User: A lysine near the C-terminus of the target, nucleoside 2-deoxyribosyltransferase from Chloroflexota, is surrounded by nanobody side chains. How does this interface fit together?

Target: MSKIIKAREPFEEGFSVFLSGSVAGHDWRAGLVKRLKDRDIIFLDPRSDDYSSLKMTADDPTFREQVEWEGNGLEQASLIAMYFNHDSAAPITLLEFGLFARSGRLIVRCPKEYKYKAHVDVLCSRFGIEQVGTLDELASSILTRYSKTGRK

Starting nanobody: QVQLVESGGGLVQAGGSLRLSCAASGSIFSILIMGWYRQAPGKERELVAAIFNNGSTNYADSVKGRFTISRDNAKNTVYLQMNSLKPEDTAVYYCNFDVLRPSGGLLKLQEYWGKGTPVTVSS

Modelled complex:
Amino acid sequence: MSKIIKAREPFEEGFSVFLSGSVAGHDWRAGLVKRLKDRDIIFLDPRSDDYSSLKMTADDPTFREQVEWEGNGLEQASLIAMYFNHDSAAPITLLEFGLFARSGRLIVRCPKEYKYKAHVDVLCSRFGIEQVGTLDELASSILTRYSKTGRK
Amino acid sequence: QVQLVESGGGLVQAGGSLRLSCAASGSIFSILIMGWYRQAPGKERELVAAIFNNGSTNYADSVKGRFTISRDNAKNTVYLQMNSLKPEDTAVYYCNFDVLRPSGGLLKLQEYWGKGTPVTVSS
């Protein structure tokens, strides 16, 4: 069975997928988790119930803990599922894309209507990053990589 | 398209060694995962070993310590060194590659299989 670790919760050992991307609109994270629920996959979900109440300053201890948790999650996750949506500029997602483009761990979903689609496409080609078109394709790619780790 | 060509199978005495190899040909961007599966008569195909493009490896419990997987990225080739062979290692061995290939302007992960190479370990 899959497991969800939310922002600022302790990390656990195992095959993990960091859920990077849009928080607006359709809940793609829930859709992905549902498709993979029967596997021993740990989803790292940077959303938190108190996100709207965080002070977005570097000297706020809780905000710093949030950003450090995200960085640590991205560094240690087995895969990074990165989901762009057409109605969001997603500047933090683009920052993470740049930081982890060379990691070999990104799988990107970027719709044709996304404002910076062309940049994402060119850089995915440059850095050898797989792109998928749907949640089904995203789940299938994650499952292929998961199955080769000897996990069931 | 991509074609996988296997070699190195055959008949060997228990306790012996064999080295399998599998090379990919065709137009590819990169090979993310190279692996070996095996299927004994009357059994399901099972993963034997896999090696990722970053060098990390995974082995079935039944072969740990006896088999070693390696890859040569310049030659698009995977190897399986099989030592201390046992009669229960008798199977058809298949190579399996997960390949990133251009499709519609995007890189897509696609799976390819070899035709299989028989390995028989006599007691």

Model: All structures and binding effects here are predictions, not measurements. Numbering runs sequentially along each chain, without an antibody scheme.

That lysine, K148, lies in a helix. The binder's I33, Y37, L47 and F52 rest against it, N96 hydrogen-bonds to it, and D98 forms a salt bridge with it. CDR3 also follows the target's G128–Q131 loop, where binder L107 makes a backbone-to-backbone hydrogen bond with Q131. Each candidate is compared with the parent, the best design so far.

User: What does I33→V + Q110→N do to the nanobody?

Model: It ranks far worse, with no reliable pose. In the parent, CDR1's I33 touches target K148, while CDR3's Q110 has no steady partner. Both side chains lose a carbon, but the contacts don't explain so large a drop.

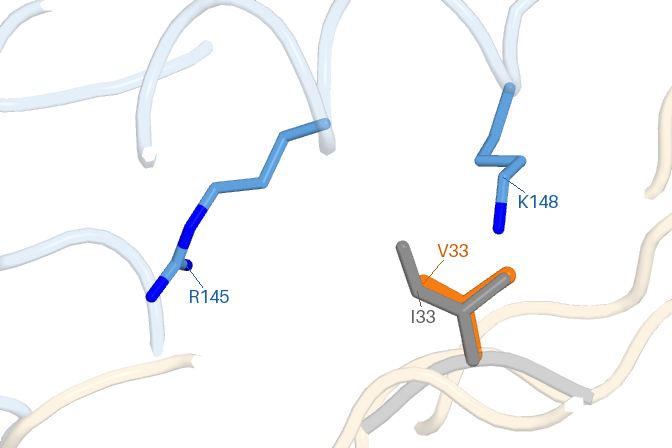
I33→V laid onto the parent's pose near target R145 and K148, with the old side chain gray, the new one orange and target residues blue. In every panel, a dashed line is a polar contact in that particular model; the text counts only contacts that most of the models share.

User: And F29→H + L109→V?

Model: This scores far below the parent. In CDR1, H29 trades the phenyl ring's contact with target G128 for a hydrogen bond to the S125 backbone. CDR3's V109 still meets target E130, but binder L32 loses target R145. The new bond may not repay the lost packing.

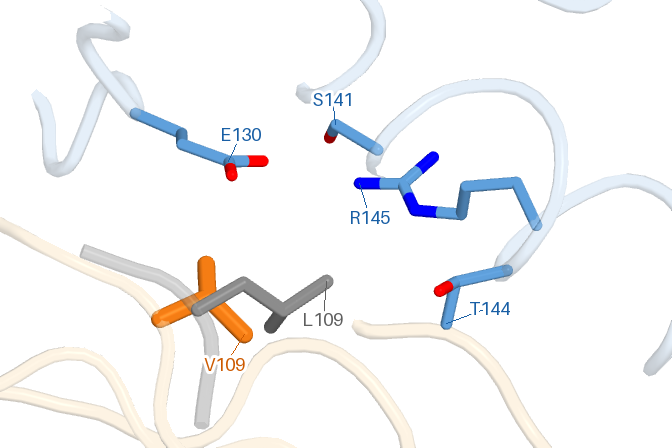
L109→V beside target E130, S141, T144 and R145.

User: What about N58→F + L107→T?

Model: The modelled interaction gets weaker. In CDR2, N58 hydrogen-bonds to the target backbone at K148 and T149; F58 instead lies against T149 and G150. T107 keeps leucine's loop contacts and backbone bond. Either the missing hydrogen bonds or threonine's smaller nonpolar surface could be responsible.

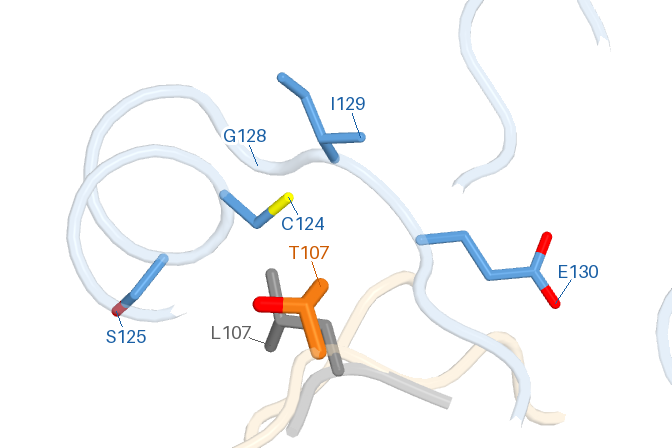
L107→T beside target G128, I129 and E130.

User: How does S30→I + L106→M fare?

Model: It ranks better and becomes the parent. CDR1's S30 has no steady contact, whereas I30 reaches target G128, and CDR3's M106 stays on target Q131. Binder F29 and L32 lose their contacts with G128 and R145. Isoleucine's nonpolar bulk or methionine's flexibility may suit the loop, but their effects can't be separated.

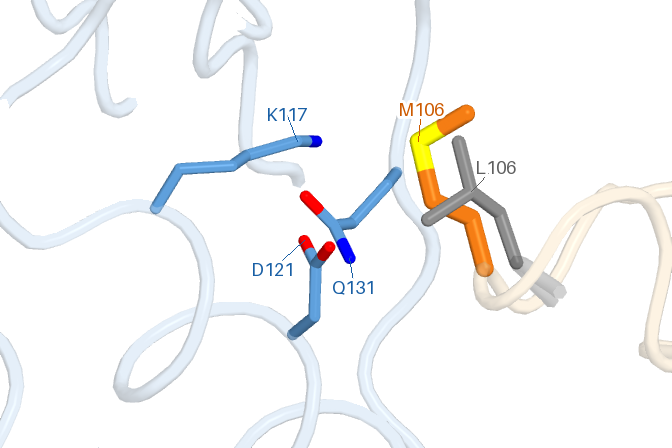
L106→M near target K117, D121 and Q131.

User: On that parent, F52→E + N58→T?

Model: The candidate is inferior by the score. In CDR2, position 52 shifts from target K148 to T149, and T58 touches T149 without asparagine's hydrogen bonds. Binder E111 gains a salt bridge to K148, apparently too little to offset those losses.

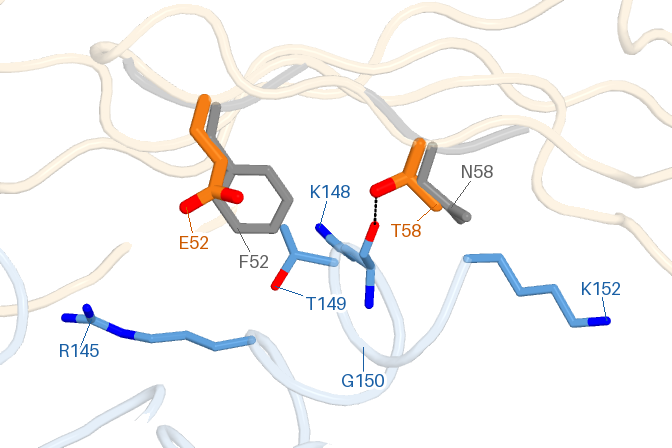
F52→E + N58→T near target K148, T149 and G150.

User: What happens with I30→T + L107→F?

Model: It is predicted to be very damaging. T30 only grazes target G128. F107 keeps the backbone bond to target Q131 and the S125 contact that leucine makes in this parent, but loses G128 and I129. Both substitutions seem to loosen the fit to the loop, although binder L100 picks up G128.

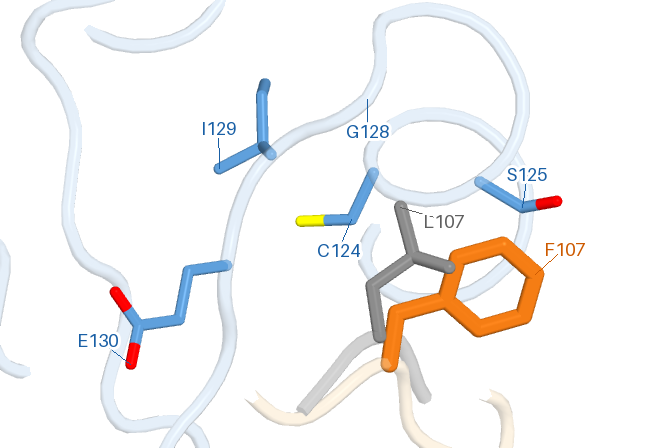
L107→F beside target S125, G128 and I129.

User: And A50→R + L109→F?

Model: This ranks far worse, and no dependable complex emerges. CDR2's A50 sits at the fringe of target K148, so arginine could bring crowding and charge repulsion. Phenylalanine may also be too bulky where L109 meets target E130.

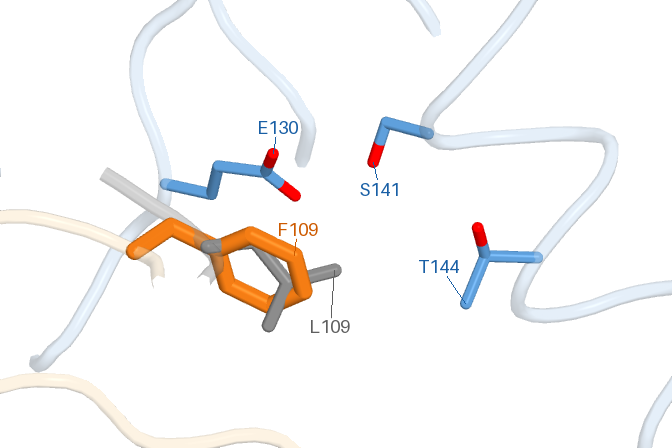
L109→F laid onto the parent's pose near target E130, S141 and T144.

User: What about I33→A + N96→Y?

Model: The pair is predicted to be tolerated, ranking about level, so the parent stays. A33 gives up isoleucine's contacts with target R145 and K148, and CDR3's Y96 leans on K148 instead of hydrogen-bonding to it. New contacts may compensate: binder E111 forms a salt bridge with K148, and L109 reaches target S141.

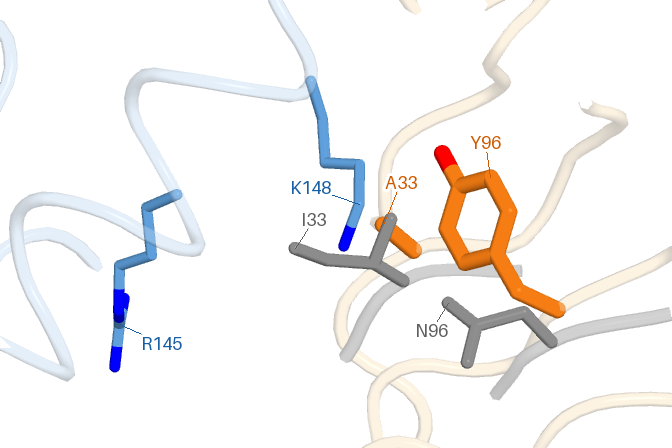
I33→A + N96→Y beside target R145 and K148.

User: How about I30→D + A50→D?

Model: It scores far below the parent, without a trustworthy pose. D30 puts a charge where isoleucine covers target G128. An acid near target K148 looks attractive, but D50 may lack the room or geometry to pair with it.

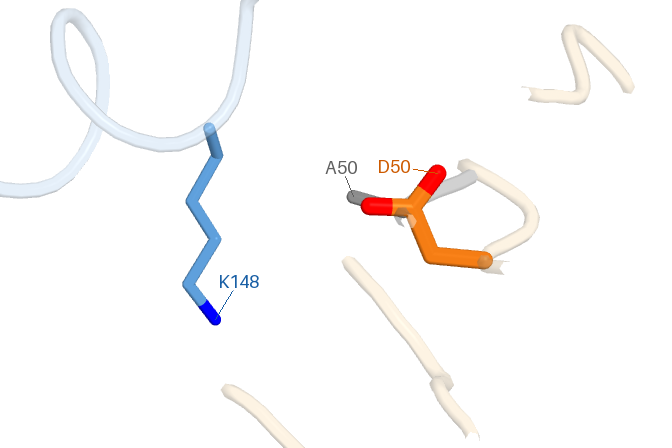
A50→D beside target K148.

User: And A50→W + L100→Q?

Model: This candidate is far inferior by the score, and its placement is uncertain. Tryptophan may overfill alanine's space beside target K148, while glutamine replaces the nonpolar CDR3 side chain resting on target E130.

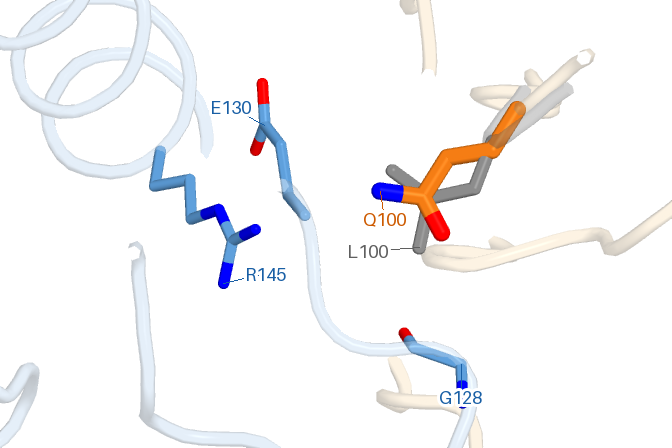
L100→Q near target G128, E130 and R145.

User: What does N58→Y + D98→R do?

Model: The modelled interaction gets much weaker, with no clear pose. Tyrosine removes the amide that bonds to the target backbone, and arginine reverses the charge of CDR3's salt-bridge partner for target K148. Repulsion is a plausible cause.

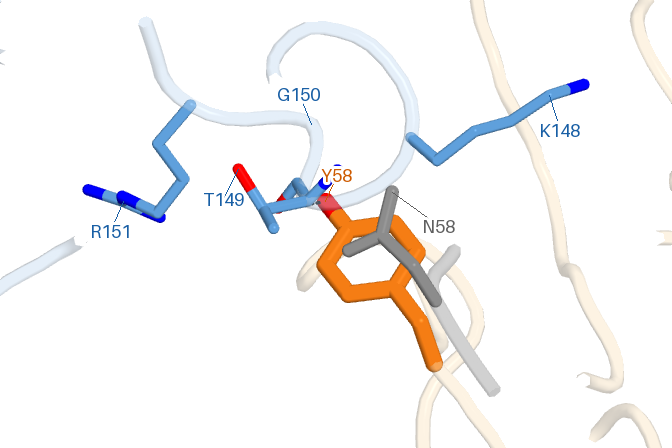
N58→Y near target K148, T149 and G150.

User: And F52→Y + L100→F?

Model: It ranks far worse and cannot be placed reliably. Y52 adds a hydroxyl to the ring against target K148, and F100 puts a rigid ring where leucine meets target E130. Either could disturb a close fit.

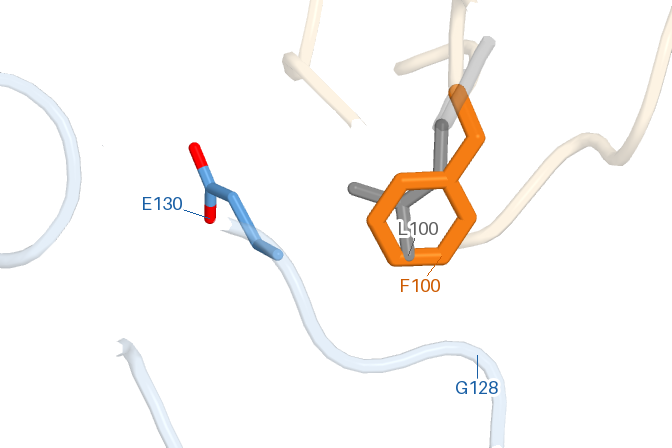
L100→F beside target G128 and E130.

User: What about N58→Y + E111→N?

Model: This is predicted to be advantageous, and both substitutions carry forward. Y58 exchanges asparagine's backbone hydrogen bonds for packing across target T149 and G150. In CDR3, E111 has no steady contact, and N111 only brushes target K148. The ring's broader surface may help, though removing the charge at 111 could too. The result also points to D98→R as the likelier problem in the earlier Y58 candidate.

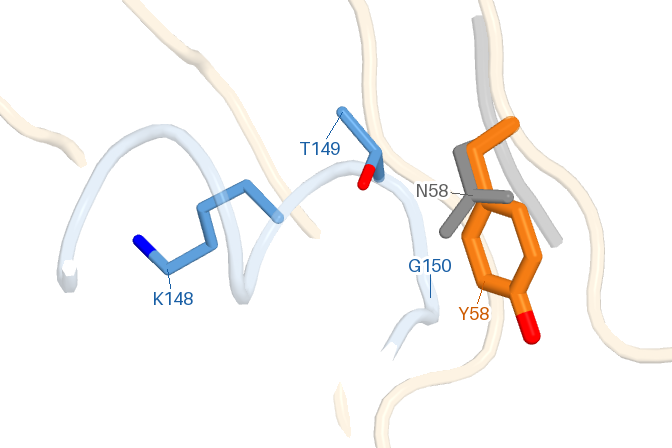
N58→Y beside target K148, T149 and G150.

User: On that parent, I30→L + N96→Y?

Model: The candidate scores far below it. L30 loses isoleucine's already faint touch on target G128, and Y96 again replaces a hydrogen bond to target K148 with packing. Since Y96 is tolerated alongside A33 and E111, it may need the extra room or the extra salt bridge available there.

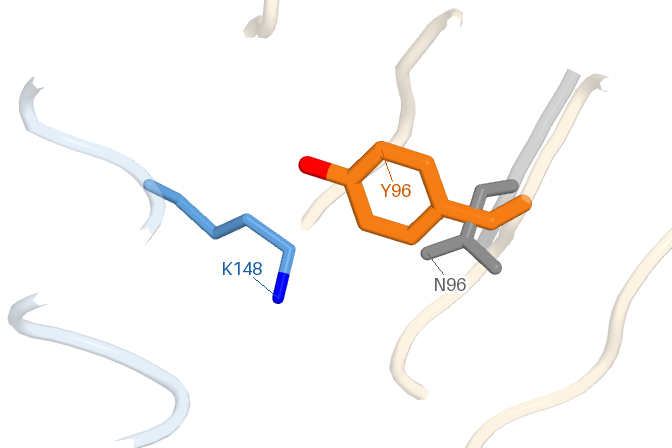
N96→Y beside target K148.

User: How does Y58→Q + K108→V fare?

Model: The modelled interaction weakens greatly. Q58 keeps target T149 but loses G150. In CDR3, valine cannot make K108's salt bridge to target E137 and merely skims Q131. Both losses may contribute.

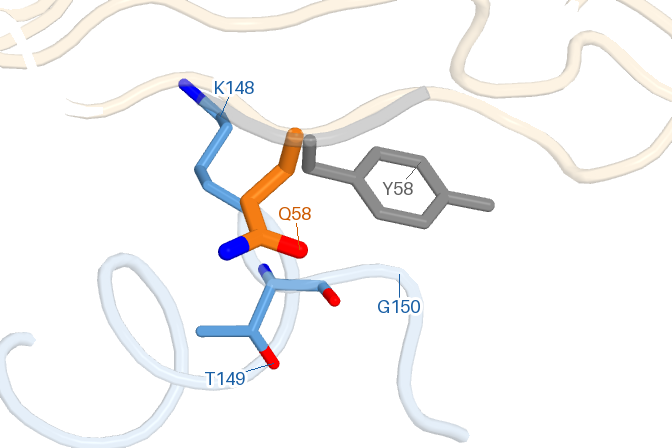
Y58→Q beside target K148, T149 and G150.

User: And I33→L + L100→Q?

Model: It ranks far worse, with no convincing pose. Leucine changes the branching of the side chain against target R145 and K148, and glutamine adds polarity at target E130. Both Q100 candidates fare badly, which casts suspicion on it without isolating it.

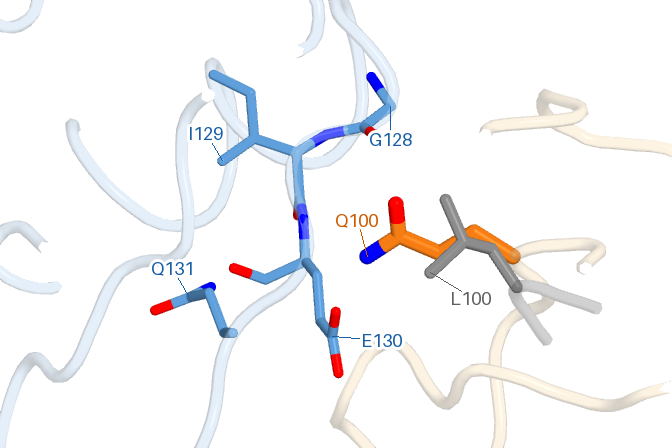
L100→Q along target G128 to Q131.

User: What about L32→Q + L100→H?

Model: This is predicted to be highly damaging, and the pose is unresolved. In the parent, CDR1's L32 rests on target R145 and L100 on target E130. Those charged residues have hydrocarbon stems, which leucine may cover better than polar side chains do.

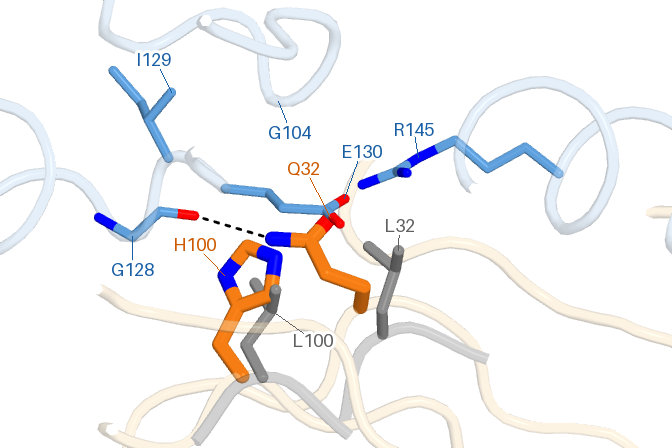
L32→Q + L100→H near target G128, E130 and R145.

User: And I33→Y + Y58→N?

Model: It is far inferior by the score. Y33 keeps target K148 but loses R145, and the restored N58 makes only glancing contact with K148, T149 and G150. Framework residues Y37 and L47 also leave K148, suggesting that the larger ring at 33 displaces the binder.

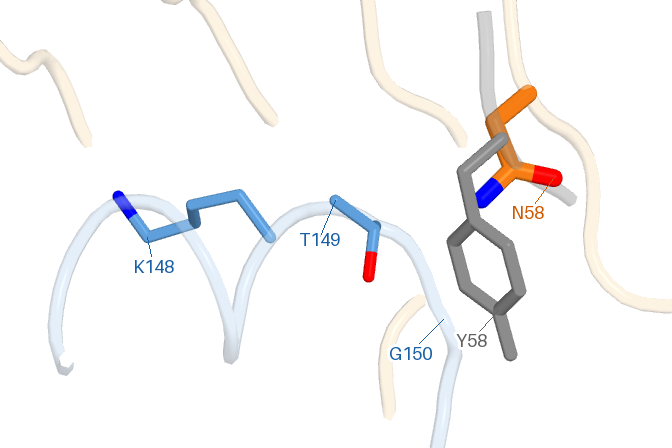
Y58→N beside target K148, T149 and G150.

User: Which design is best overall?

Model: The one carrying S30→I + N58→Y + L106→M + E111→N. It scores above the start, and its interface is confidently predicted.

Final nanobody: QVQLVESGGGLVQAGGSLRLSCAASGSIFIILIMGWYRQAPGKERELVAAIFNNGSTYYADSVKGRFTISRDNAKNTVYLQMNSLKPEDTAVYYCNFDVLRPSGGMLKLQNYWGKGTPVTVSS

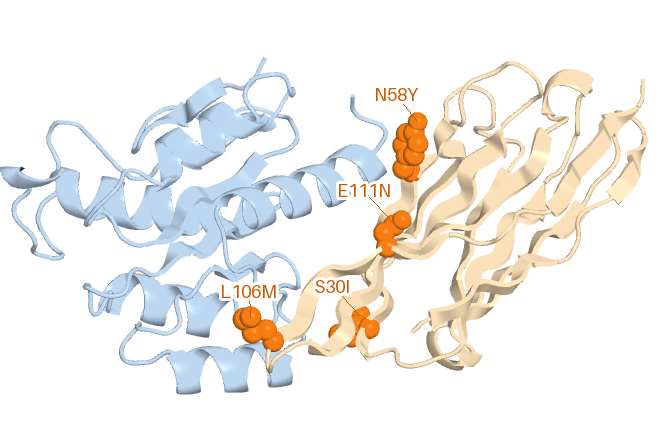
The final complex, with the target pale blue, the binder pale orange and side chains that differ from the start as orange spheres.

User: So what does this target want from a binder?

Model: The predictions favor enclosing target K148 with nonpolar and aromatic side chains at binder positions 33, 37, 47 and 52, plus a hydrogen-bond acceptor at 96 and an acid at 98. Tyrosine at 58 covers neighboring T149 and G150. Along the target's G128–Q131 loop, they favor leucines at 100, 107 and 109, with methionine at 106 and isoleucine nearby at 30. Binder L32 covers target R145, and K108 pairs with target E137.

They disfavor a positive charge at 98, bulk or charge at 50, polar or aromatic replacements at 100 and 107, and losing the lysine at 108. Because every substitution comes paired with another, each of these preferences remains an inference.